The target is an acetyl-CoA carboxylase from Lactobacillaceae, or possibly one domain of it. Its site is a surface of strands and adjoining loops, where hydrophobic side chains lie among charged ones.

Target sequence: MNKDLDVIVSRISLLFKRISYTQYWIEVVNDKYDKSYNVFFCQQKKGSHLRSTPVHKIDEYKLEYLEEVITGFRKQSNLTIKYVGFTGEVWPNSQKKIQWEKNHLE

Starting nanobody (VHH) sequence: EVQLVESGGGLVQPGGSLRLSCAASGFTISDYYMSWVRQAPGKGLEWIGRISWDGTLRYNPSLQSLVTISRDNSKNTLYLQMNSLRAEDTATYYCARSRHGPYQFDYWGQGTTVTVSS

Co-folded model of the target and the binder:
Amino acid sequence: MNKDLDVIVSRISLLFKRISYTQYWIEVVNDKYDKSYNVFFCQQKKGSHLRSTPVHKIDEYKLEYLEEVITGFRKQSNLTIKYVGFTGEVWPNSQKKIQWEKNHLE
Amino acid sequence: EVQLVESGGGLVQPGGSLRLSCAASGFTISDYYMSWVRQAPGKGLEWIGRISWDGTLRYNPSLQSLVTISRDNSKNTLYLQMNSLRAEDTATYYCARSRHGPYQFDYWGQGTTVTVSS
């Protein structure tokens, strides 16, 4: 059982409330300064500023490990995942580019 | 509405100390990266340091011995303690917010001016 995945799923379940006219997504940020992958729950109600809530810091700084966590997350959630700081990077196992994508057309 | 309001600036003699405050409203500061940045008259912006949402501190290496960043989450306030001030520390001091890291600031305060005069 992946402890980072468990924390992410648990904390997002506490934060996610379906509110009219509100977009929800996850941001995964490559923090090259702290050598971590940081996970944020983001929401933006129409006409309001974006709200960002930190969910978890993944200290295991290896793309192969992050790929495992993300793969597990996708099995449990359809939330859009946006990636920040991964320009030009490729997932080690799937060999797909690390980029913003909605659950669609794959 | 997101607001950042700096205070605590003023005139100080060389060798003196000053503590700046940044009162935040419209968001919880412990959810973001919070930075101090300064600008001397006629100069560019100089990053002083930051406190990450998880409490991790990072400083500009050239200023690390002179400054201390802290926050009080119960007051939603960020602090900058400055010691051994010199004339070259004369600047407008800003606090700034970032979601992703130290360099992508989405909100800034109006600044507070520190003048170090011999």

Numbering runs sequentially along each chain, and residues belong to the binder unless marked as the target's. All structures and binding outcomes here are computational estimates, and none has been measured.

## Trial 1

Q: Would D54E/H100Y help or hurt the starting design's interaction with the target?

A: Hurt, and badly, the prediction says. D54 in CDR2 starts with a salt bridge to target K57, while H100 in CDR3 hydrogen-bonds to target E27 and rests against target V29 and V84. Larger side chains may fit poorly, but the variant has no reliable pose to inspect.

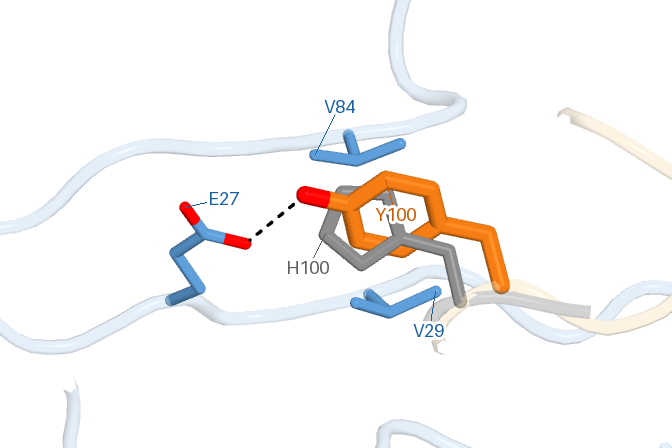
H100Y, with the old side chain gray, the new one orange, and target E27, V29 and V84 blue. Here and below, any dashes link polar atoms that lie close in one sampled model; some don't hold up in repeat predictions, and the text doesn't count them.

## Trial 2

Q: How does binding shift, if at all, with D31E/Y32V/Y33R?

A: Predicted binding shifts far downward. In the original CDR1, D31 touches target P54, Y32 hydrogen-bonds to the backbone of target S52, and Y33 bonds to target D31 and N38. The variant cannot be placed confidently, perhaps because both aromatic rings are gone.

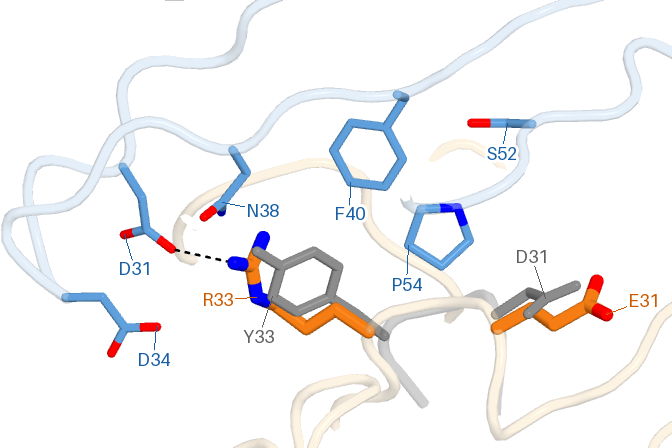
Y33R and D31E, with target D31, N38 and P54.

## Trial 3

Q: Is it true that Y32F/Y33A/D54P would leave binding unaffected?

A: No, computed binding drops sharply, and the pose is uncertain. Alanine cannot make Y33's side-chain hydrogen bonds, and proline cannot pair with target K57. Phenylalanine at 32 keeps the ring but lacks the hydroxyl. Any of these could contribute.

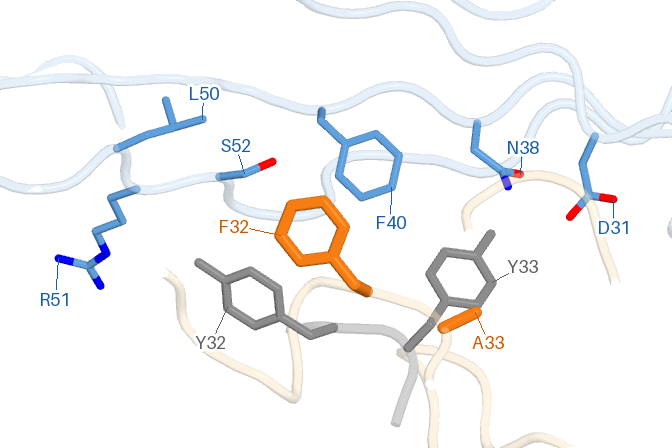
Y32F and Y33A, with target D31, N38 and S52.

## Trial 4

Q: Would D31Y/H100Q tighten or loosen the grip on the target?

A: Loosen it, as modelled, with no dependable pose. Tyrosine adds bulk beside target P54. Glutamine could still hydrogen-bond to target E27, but may lie less snugly against target V29 and V84 than histidine's flat ring.

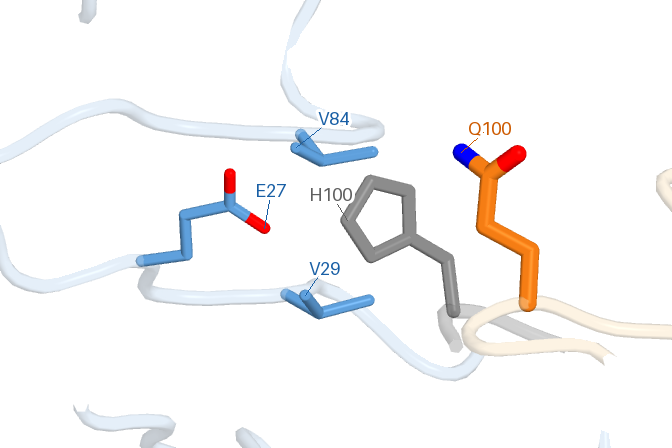
H100Q laid onto the earlier design's pose, with target E27, V29 and V84.

## Trial 5

Q: Is G101M/P102H likely to be harmful to binding?

A: No, it is predicted to be beneficial. In CDR3, methionine reaches target V84 where glycine has no steady contact, and histidine keeps proline's contact with target Y33. H100 also gains packing against target F40, although binder Y33 loses its bond to target D31. Added hydrophobic contact may explain the gain. This becomes the running best.

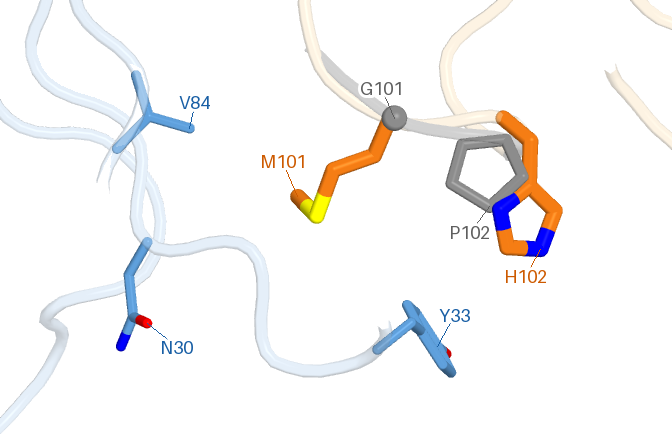
G101M and P102H, with target N30, Y33 and V84.

## Trial 6

Q: What consequence does D31F/S52H have for binding?

A: Expected binding becomes much weaker. D31 lies against target P54, and binder S52 in CDR2 only grazes target D34. Two new rings might crowd the interface, though no trustworthy pose is available to confirm it.

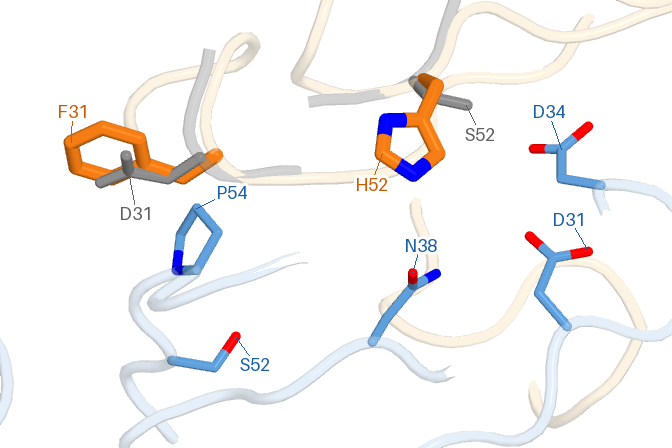
D31F and S52H, with target D34 and P54.

## Trial 7

Q: Would D31Y/R50H/R58M help or hurt the interaction?

A: Hurt, by prediction. Y31 touches target T53 as well as P54, but CDR2 loses R50's salt bridges to target D31 and D34, and R58's to target D34. H50 has no steady partner, and M58 keeps only the packing against target Y33. Removing partners from these acidic residues may outweigh the added contact.

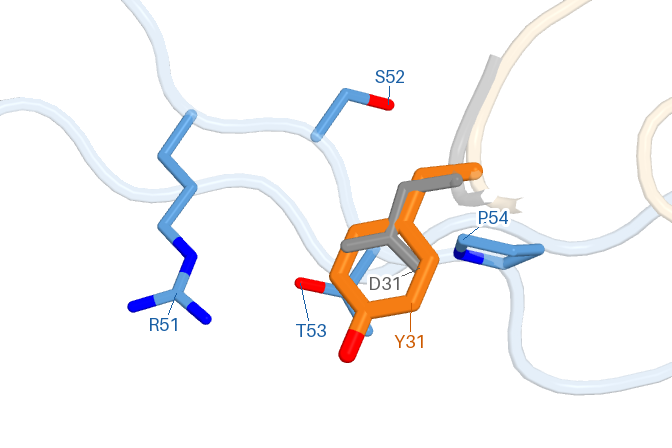
D31Y, with target T53 and P54.

## Trial 8

Q: How does binding shift, if at all, with Y32V/R99L/H102Y?

A: It is computed to shift downward. V32 loses tyrosine's hold on target S52. In CDR3, L99 still lies against target L50 and S52 but cannot replace arginine's salt bridge to target E27. Y102 keeps the contact with target Y33, so the other two mutations seem likelier causes.

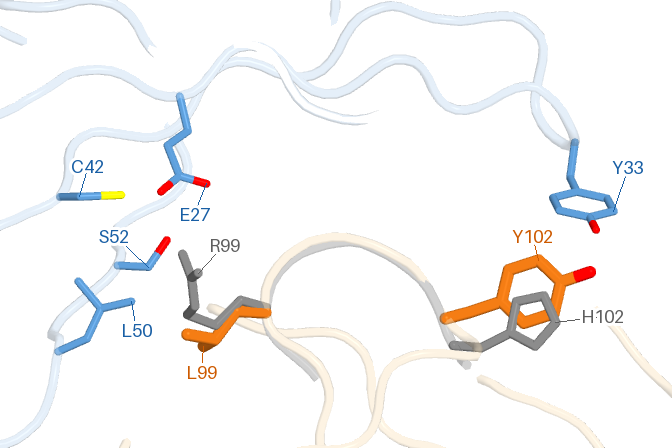
R99L and H102Y, with target E27, Y33, L50 and S52.

## Trial 9

Q: Is it true that S30D/Y32F/D54W would leave binding unaffected?

A: No, predicted binding falls steeply, and no convincing pose emerges. S30 in CDR1 has no steady contact to lose, and F32 retains the ring that meets target S52. Putting bulky, neutral tryptophan in place of the charged partner of target K57 is a plausible cause.

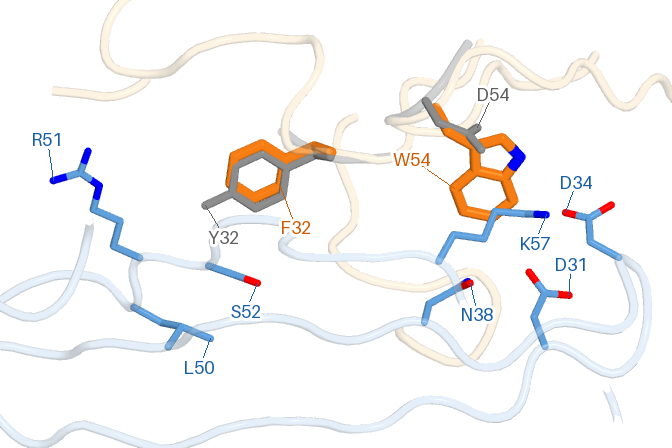
D54W and Y32F, with target S52 and K57.

## Trial 10

Q: Would S98A/Y103H tighten or loosen the grip?

A: Tighten it, in the model. Neither new CDR3 residue steadily touches the target, and target Y33 loses both Y103's packing and R58's hydrogen bond to its backbone. R99, however, gains a hydrogen bond to target S52. The contacts explain little, and the effect may come through loop shape. Both mutations join the running best.

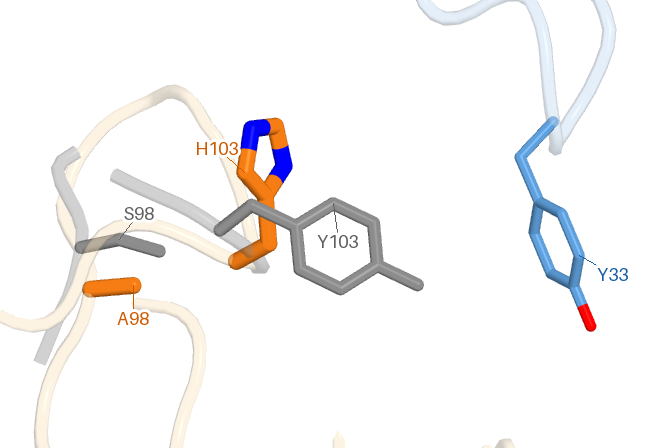
S98A and Y103H, with target Y33.

## Trial 11

Q: Is R99V/M101I likely to be harmful to binding?

A: Yes, it is predicted to be very harmful. V99 merely brushes target F40 and S52, giving up arginine's salt bridge, hydrogen bond and packing. I101 meets target D31 and Y33 instead of V84, and binder Y33 loses its bond to target N38. The branched side chains may reseat the loop.

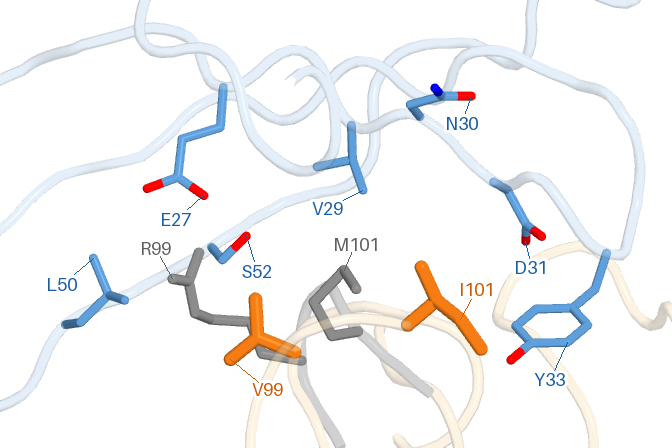
R99V and M101I, with target E27, D31, Y33 and S52.

## Trial 12

Q: What consequence does D31F/A98S have for binding?

A: Modelled binding becomes weaker. F31 adds target T53 to its contact with target P54, while position 98 still has no steady partner. R99 loses its hydrogen bond to target S52, which may matter more than the extra packing.

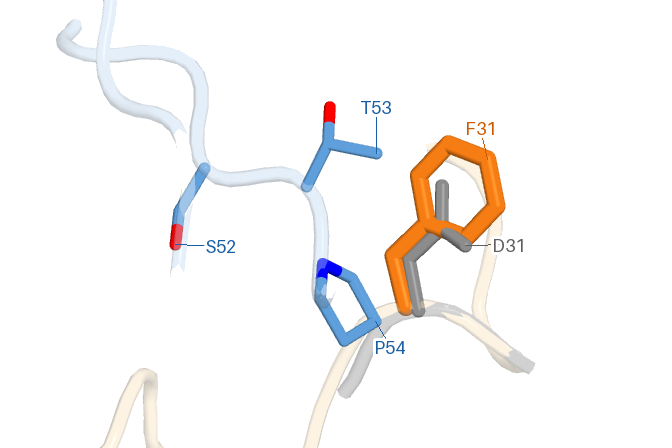
D31F, with target S52, T53 and P54.

## Trial 13

Q: Would H102D/Y107F help or hurt the interaction?

A: It is expected to hurt. F107 in CDR3 sits more firmly against target H49, but D102 loses histidine's light contact with target D31 and Y33. Hydrogen bonds to target N38 and S52 also disappear. The target's acidic loop may repel aspartate.

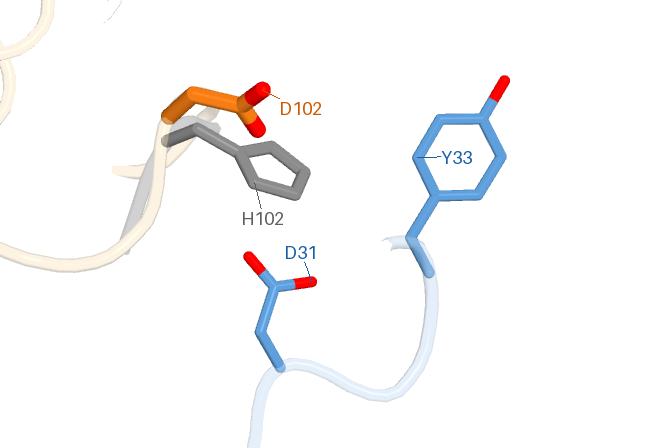
H102D, with target D31 and Y33.

## Trial 14

Q: How does binding shift, if at all, with Y32Q/R50Y?

A: It shifts far downward in the prediction. Position 32 only skims target S52, before and after. Y50 trades arginine's faint contacts with target Y33 and D34 for a hydrogen bond to target D31, while R99 loses its bond to target S52. These small changes do not explain so large a drop.

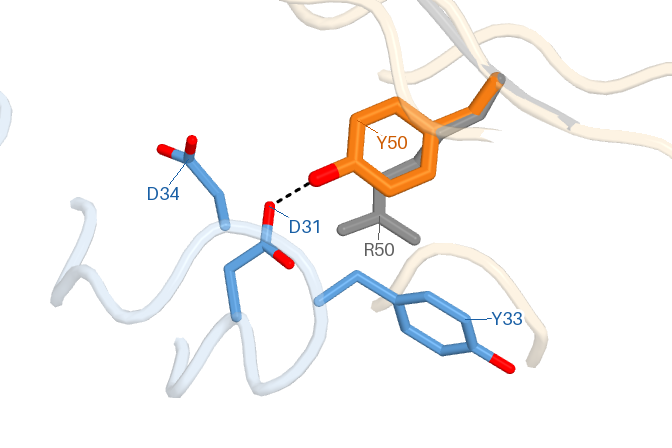
R50Y, with the old binder laid onto the new pose beside target D31, Y33 and D34.

## Trial 15

Q: Is it true that R50E/R58N/Y107L would leave binding unaffected?

A: No, computed binding rises. E50 grazes target Y33, and L107 gives up a faint contact with target H49. N58 stays against target Y33 but loses the salt bridge to target D34, and M101 leaves target V84. H102 gains a hydrogen bond to target D34, which may compensate. All three mutations enter the running best.

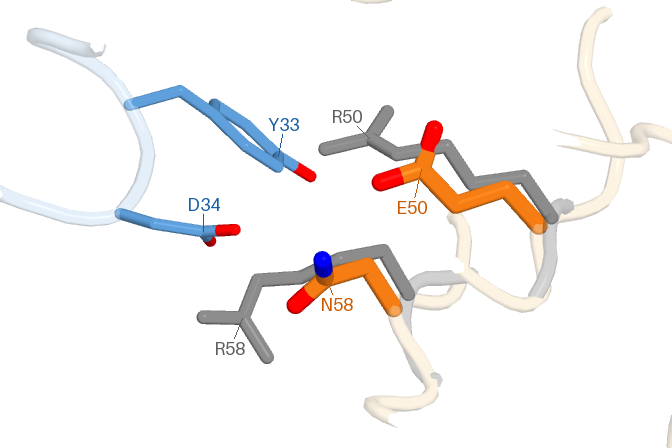
R50E and R58N, with target Y33 and D34.

## Trial 16

Q: Would D31T/Y33W/D54E tighten or loosen the grip?

A: Loosen it greatly, by prediction, leaving the pose unresolved. The original residues meet target P54, N38 and K57, respectively. Tryptophan stays aromatic and glutamate stays acidic, so exact shape and reach may matter, though threonine could also contribute.

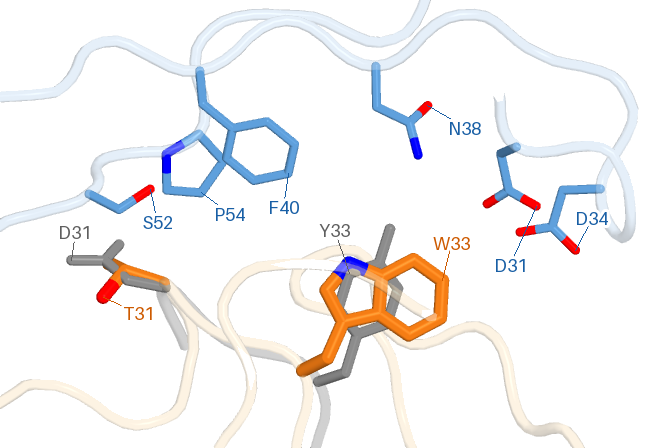
Y33W and D31T, with target N38, F40 and P54.

## What the target wants

The best design comes from trial 15, carries R50E/R58N/S98A/G101M/P102H/Y103H/Y107L, and is predicted to bind far better than the start.

Its sequence: EVQLVESGGGLVQPGGSLRLSCAASGFTISDYYMSWVRQAPGKGLEWIGEISWDGTLNYNPSLQSLVTISRDNSKNTLYLQMNSLRAEDTATYYCARARHMHHQFDLWGQGTTVTVSS

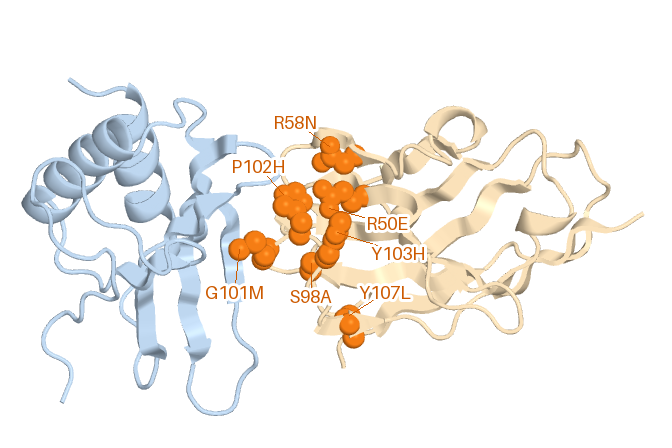
The final complex, with the target pale blue, the binder pale orange, and side chains that differ from the start as orange spheres.

The predictions favor a CDR3 that combines packing with polar partners for the target's acids. R99 and H100 engage target E27 while covering target L50, S52, V29, F40 and V84. Flexible, hydrophobic M101 lies against target V29, and H102 bonds to target D31 and D34 while resting on target Y33.

Elsewhere, they favor tyrosine at 33 for target N38 and aspartate at 54 for target K57. D31 touches target P54, N58 meets target Y33, and the broad ring of W53, never mutated, spans target N38, F40, P54 and K57. The CDR2 arginines appear dispensable when H102 serves the acidic loop.

The predictions disfavor variants with aromatics at 31, aliphatic residues at 99, aspartate at 102, or replacements for Y32, Y33, D54 or H100. Every trial combines mutations, so each single-position preference remains an inference.